User: The target is a DUF4188 domain-containing protein from a Chloroflexota bacterium: MGEDAMTERVKGLVVADGANEFDGLVALVEAAWRWPGLRREMRAAQGYVSHRLWYSFPTTVGIFSWWEDEASAYRFAHLPAHLEFWEWATRPGHTRGGWLAFYAFAHGGPLWGNGVRKQVLDFGRFTHQPDGAPPKGTPAQRRSGARPS

The starting design is a 94-residue minibinder: DDDDNEILYFDDDDDDDDDDDDDDEEKREQKFFFKYIDFMLEHIRKEVKKKNITKSERKAIKKGFIKALKKFPPNFKNKDDLKSLIKRLYKILL

The two are predicted to dock like this:
Amino acid sequence: MGEDAMTERVKGLVVADGANEFDGLVALVEAAWRWPGLRREMRAAQGYVSHRLWYSFPTTVGIFSWWEDEASAYRFAHLPAHLEFWEWATRPGHTRGGWLAFYAFAHGGPLWGNGVRKQVLDFGRFTHQPDGAPPKGTPAQRRSGARPS
Amino acid sequence: DDDDNEILYFDDDDDDDDDDDDDDEEKREQKFFFKYIDFMLEHIRKEVKKKNITKSERKAIKKGFIKALKKFPPNFKNKDDLKSLIKRLYKILL
Repeated sequence: MGEDAMTERVKGLVVADGANEFDGLVALVEAAWRWPGLRREMRAAQGYVSHRLWYSFPTTVGIFSWWEDEASAYRFAHLPAHLEFWEWATRPGHTRGGWLAFYAFAHGGPLWGNGVRKQVLDFGRFTHQPDGAPPKGTPAQRRSGARPS
Repeated sequence: DDDDNEILYFDDDDDDDDDDDDDDEEKREQKFFFKYIDFMLEHIRKEVKKKNITKSERKAIKKGFIKALKKFPPNFKNKDDLKSLIKRLYKILL
């Protein structure tokens, strides 16, 4: 796994991935009304990195959020605003079901070509060493000829 | 069955499009609400164009959206945006 020194900075990074299938369009529209306030608090929470919403017709909405560590995601999940949203969402008649999963970030792979803008999460800011420099302290640069110009 | 359940991503972590307003939190939140509804309507329009939604389903979706929009937001202050959204909903769902 990405346990070498190149990935040390991102160790502990967590993705929270979850979804709700709302019981109908009224509940879905109400969720859309409630979300902007919660979004503001999430983006302001300590340890927040980024997020992206996803939608599957007709009433399934999910979130894929990125946190510096599990403790940060846990603290956000227990903020009053999040608890209020969750309690509303799970009341009978609002969602048919949902799920939540946490993934530990292992590492990002290389980025290439012009397809990078299609990532679900922008992991490139966490996975490569800054400024295109070759890996630190590697003598392999002499044999490969891959010296930065 | 016939639903391919296409998943659509929304870049909700980008604030640059809201750049010229003051700190009016309610107005900003209403802008996001309209962006989410607009996104859903665009997807519905595509599904209607593909004929993946029957006439009966279109009528039910229209009725459901109108009911939801009349209920929320309860303190809607931008009536022109709401009227435009409802007018577009009727156009999409003829």

Where do they meet?

Reply: The site spans the target's helical stretch from L25 to R43, its strand from H51 to S56, and loop residue F57. The binder pairs a short strand with that strand and lays two helices against the site. All structures and binding effects here are computed predictions, not measurements.

User: Take the starting design as the baseline, with each replacement made in the binder. How does affinity compare with Y36W, I44F and I53L?

Reply: Predicted affinity is far lower. The binder's Y36, in its first helix, hydrogen-bonds to target W35 and touches P36. Tryptophan gives up both contacts while reaching target A32 and V61. F44 adds target L25, but L53 in the binder's loop loses target F57. The larger rings may fit poorly, though no single replacement can be blamed.

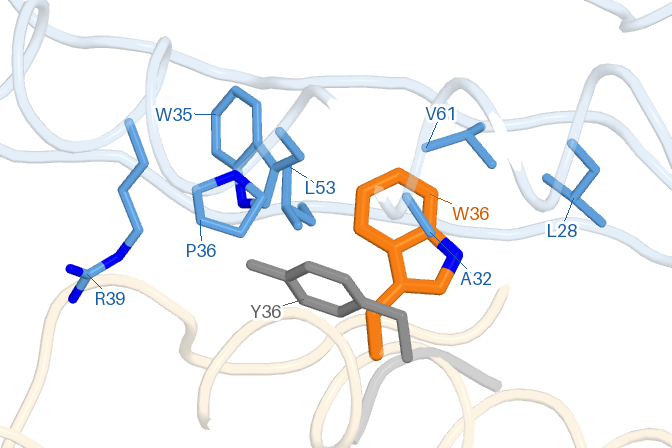
Y36W is shown near target A32, W35, L53 and V61, with the old side chain gray, the new one orange and target residues blue. The close-ups each come from a single predicted structure, whose polar contacts are dashed; the text follows the consensus of the predictions, so the two can differ.

User: Consider F32R, Y36L and A68W. Do they raise, lower or preserve binding?

Reply: They lower predicted binding sharply, and no reliable bound arrangement emerges. The binder's F32 originally lies against target P36 and R39, so arginine could bring charge repulsion. Leucine removes Y36's ring, and tryptophan may crowd the second helix where A68 meets target V26 and V29.

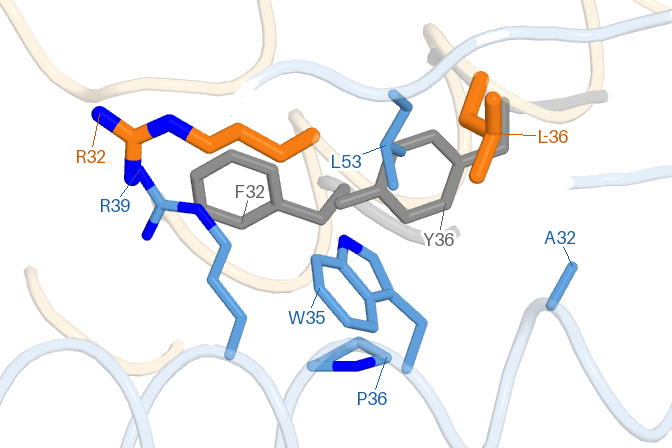
Y36L and F32R are shown with target W35, P36 and R39.

User: Is the combination of L8Y, M40L and G64Q an upgrade?

Reply: Yes, a predicted upgrade, and all three enter the baseline. On the binder's strand, Y8 keeps the backbone hydrogen bond to target Y55 and adds side-chain contact with it. L40 preserves methionine's contacts with target L28 and Y55, while Q64 rests against target L25, which glycine only grazed. Fuller coverage of these hydrophobic residues plausibly helps.

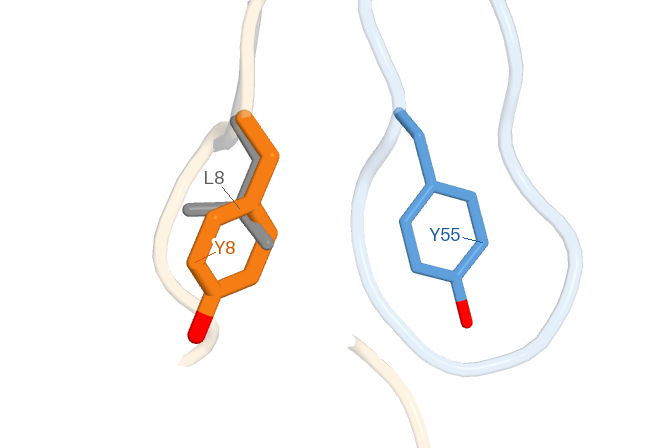
L8Y is shown beside target Y55.

User: What happens to affinity with D13Y, Y36E and E47F?

Reply: Predicted affinity falls steeply, with no dependable docking. The binder's loop residue D13 had a salt bridge to target R43, which tyrosine cannot form, and E47 touched target F57. Glutamate at 36 would put a charge beside target W35 and P36, probably a poor match for their nonpolar surfaces.

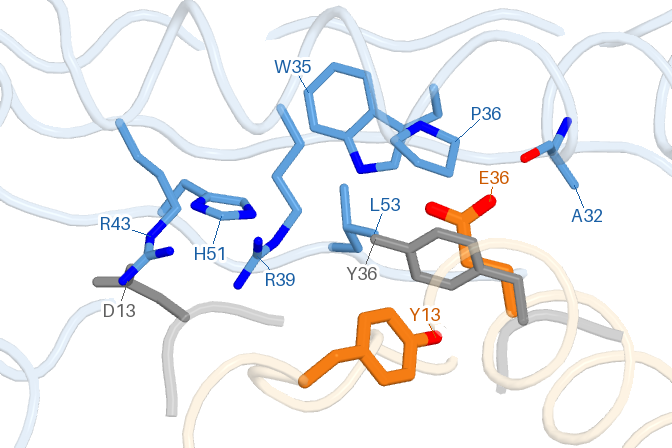
D13Y and Y36E are shown near target W35, P36 and R43, with the variant laid onto the earlier design's pose.

User: Imagine the baseline with D20I, F33L and E47Q. How does it compare?

Reply: Its predicted affinity is much lower, and the binder shifts position. In the first helix, F33 spans target V29, A32 and W33, whereas leucine misses V29. Q47 still touches target F57, and position 20 makes no lasting contact either way. The smaller side chain at 33 may seat the helix less well.

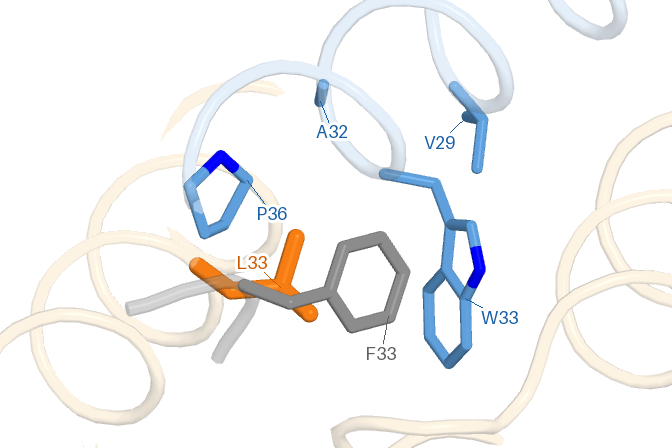
F33L is shown with target V29, A32 and W33.

User: What do D19N, L40I and V48K do to binding?

Reply: They greatly lower it in the prediction, and the contacts hardly explain why. The binder's I40 still meets target L28 and Y55, position 19 stays off the interface, and K48 loses only a glancing touch of target F57. Isoleucine's branching near the backbone may suit the helix less than leucine or methionine.

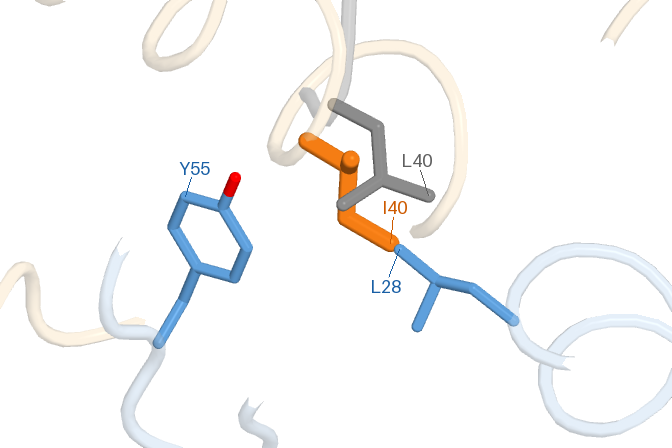
L40I is shown with target L28 and Y55.

User: Would E29D, E47L and K51P be an upgrade?

Reply: No, a large predicted downgrade. The binder's D29 retains the salt bridge to target R40, but positions 47, 51 and 53 all lose target F57. Proline lacks the backbone hydrogen that a helix needs, so it may distort this end of the first helix.

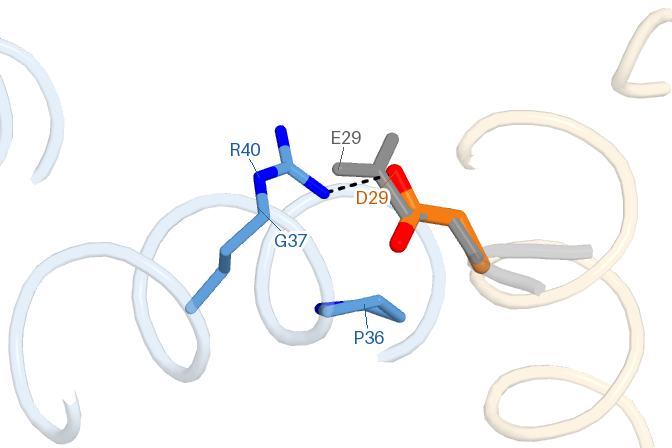
E29D is shown with target P36 and R40.

User: How does affinity respond to I44M, P73V and P74I?

Reply: It is predicted to fall. The binder's M44 keeps target F57 and also reaches L25, but both replacements in the loop after the second helix lose target W33. Proline rings sit well against tryptophan and stiffen loops, so their removal may outweigh the new contact.

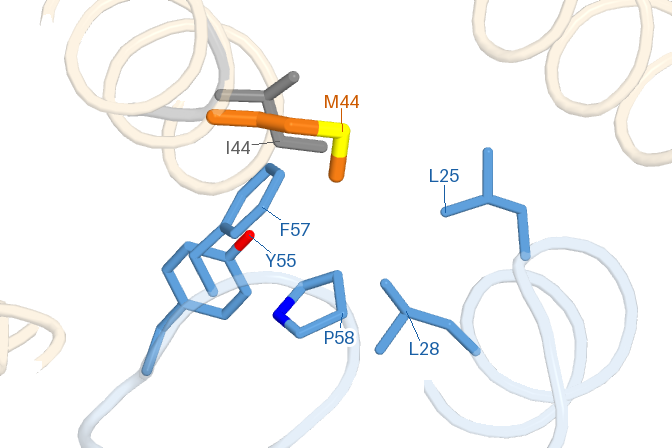
I44M is shown with target L25 and F57.

User: How would a version with F10L, F33D and F65Y compare?

Reply: Its modelled affinity is far lower. The binder's L10 preserves strand pairing with target L53. However, D33 trades target V29, A32 and W33 for P36, and Y65 in the second helix loses L25 and V29. This greasy face of the target probably accommodates a charge or an added hydroxyl poorly.

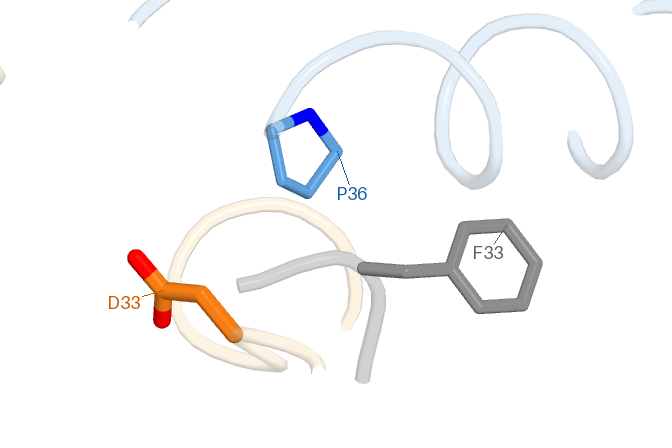
F33D is shown near target P36, with the old binder laid onto the new pose.

User: Consider E47L, K67E and F72Y. Which way does binding go?

Reply: Predicted binding drops a long way. The binder's Y72 gains a hydrogen bond to target E30 and touches W33, but no longer meets V26. E67 only brushes target V26, where lysine lay against it, and L47 keeps F57. The new hydrogen bond may not repay the loosened cover over V26, although binder Q64 now reaches that residue.

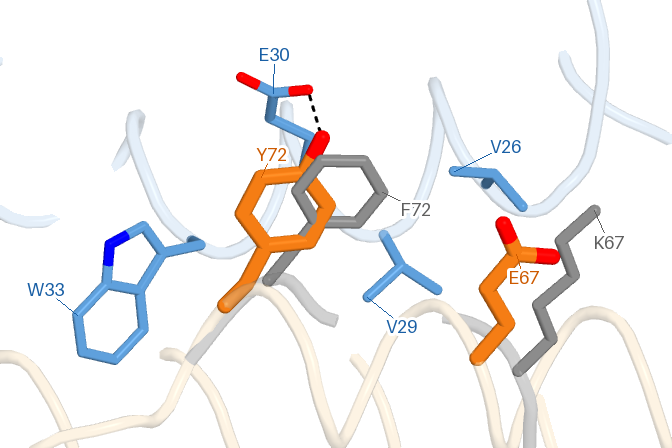
F72Y and K67E are shown with target V26, E30 and W33.

User: Are D11W, Y36Q and Q64L an upgrade?

Reply: No, a severe predicted downgrade, without a trustworthy bound structure. The binder's D11 had no stable contact, and Q64 touched target L25. Glutamine at 36 can hydrogen-bond but lacks a ring to lay against target W35. Tryptophan, leucine and glutamate there also accompanied large losses, suggesting that tyrosine's shape matters, though it is never replaced alone.

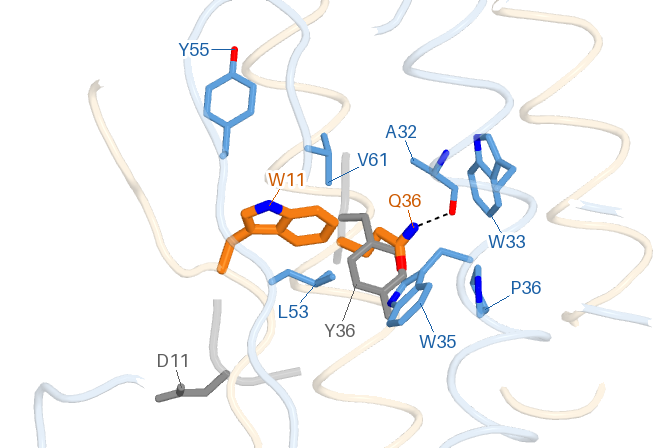
Y36Q and D11W are shown with target W35, P36 and L53.

User: What happens to affinity when N5P, I61Y and F72A are introduced?

Reply: The prediction is that it falls. Proline removes the hydrogen bond from the binder's N5 to the backbone of target F57. A72 touches target W33 but gives up V26 and E30, while Y61 keeps L25 and adds F57. The lost hydrogen bond and ring may cost more than tyrosine contributes.

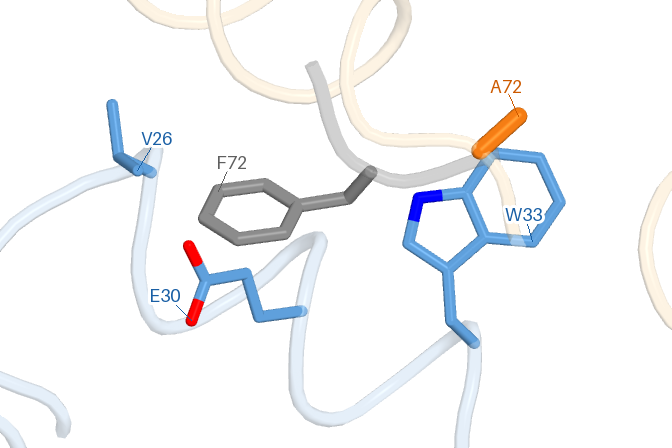
F72A is shown with target V26, E30 and W33.

User: Picture the baseline with D13L, F32Q and F72K. How does affinity compare?

Reply: Predicted affinity is lower. The binder's L13 loses the salt bridge to target R43 and hydrogen bond to Y48, merely grazing R125. Q32 keeps target P36 but loses R39, and K72 exchanges V26 and E30 for W33. Losing two aromatic rings and a charge pair could each contribute.

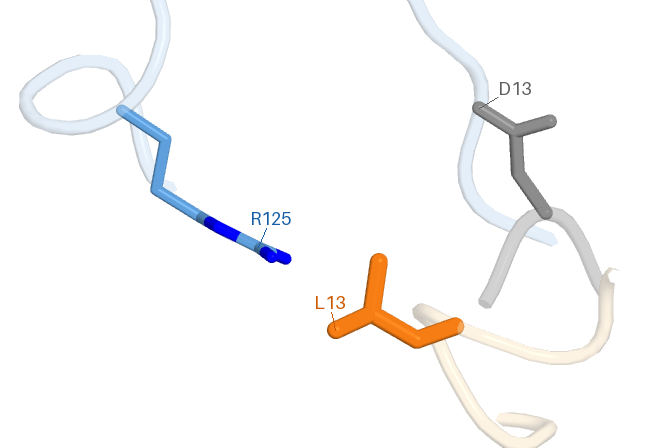
D13L is shown near target R125, with the old binder laid onto the new pose.

User: Do K51R, A68G and L89A raise, lower or preserve binding?

Reply: They raise predicted binding, and all three join the baseline. The binder's R51 keeps target F57, and position 89, in the third helix, stays clear of the target. G68 only skims target V26 and V29, while binder L69 now meets V29 and V48 meets F57. Glycine may let the second helix settle differently. Binder Y36 loses its hydrogen bond to target W35, so that bond appears dispensable.

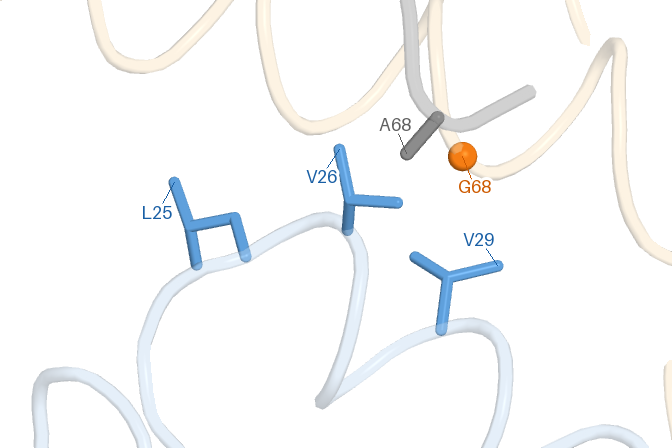
A68G is shown with target L25, V26 and V29.

User: Is the set E25R, E29Y and F32L an upgrade?

Reply: No, more of a predicted sidegrade, so the baseline stays. Both of the binder's salt bridges to target R40 disappear, and R25 puts a like charge beside it. Y29 gains a hydrogen bond to the backbone of target W33, while L32 keeps P36 and R39 but loses W35. Either those salt bridges contribute little or the new bond compensates.

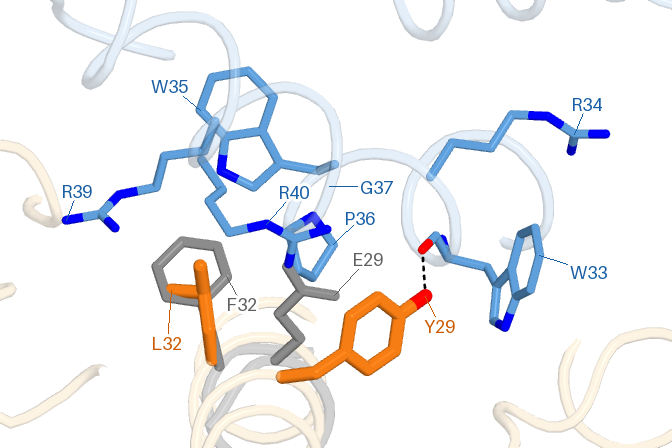
E29Y and F32L are shown with target W33, P36, R39 and R40.

User: What becomes of affinity with D12R, F32L and L69E?

Reply: Predicted affinity falls sharply, and the binder moves on the target. Its loop residue D12 had a salt bridge to target R39 and a hydrogen bond to H51. Arginine loses both and sits near the positive target R52. E69 loses target V29, and L32 retains only P36. Since F32L was tolerated in the previous combination, the two charge changes are likelier causes.

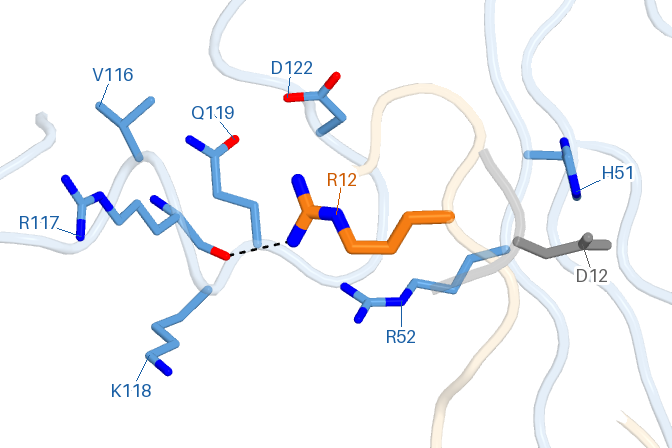
D12R is shown with target H51 and R52.

User: Which design comes out best overall?

Reply: The one carrying L8Y, M40L, G64Q, K51R, A68G and L89A. It has a confidently modelled interface and is predicted to bind far better than the starting design.

Its sequence is: DDDDNEIYYFDDDDDDDDDDDDDDEEKREQKFFFKYIDFLLEHIRKEVKKRNITKSERKAIKKQFIKGLKKFPPNFKNKDDLKSLIKRAYKILL

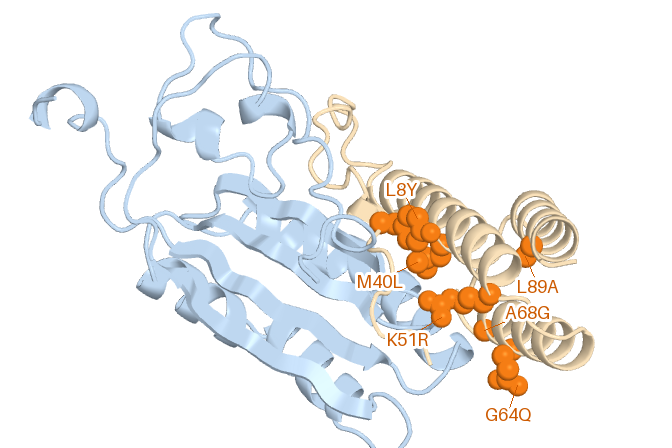
The whole final complex is shown with the target pale blue, the binder pale orange and side chains that differ from the start as orange spheres.

User: What does this target want from a binder?

Reply: The predictions favor strand pairing flanked by well-fitted hydrophobic side chains, although grouped replacements leave individual contributions uncertain. The binder's Y8 and F10 pair with target Y55 and L53, while Y9 covers R52 and W54. Its first helix favors F33 against target A32 and W33, Y36 against W35 and L53, and L40 against L28 and Y55. Binder residues I44, E47, V48 and R51 surround target F57.

Over target L25, V26 and V29, the favored second helix offers I61, Q64, F65, K67 and L69, with a small residue at 68. The binder's F72 and P74 then cover target W33. An acid at binder position 12 suits target R39, whereas the acids at 25 and 29 seem more negotiable, and leucine can be tolerated at 32.

The predictions argue against replacing the binder's Y36, putting charges at 33 or 69, reversing the charge at 12, adding bulk at 68, or placing proline in the first helix.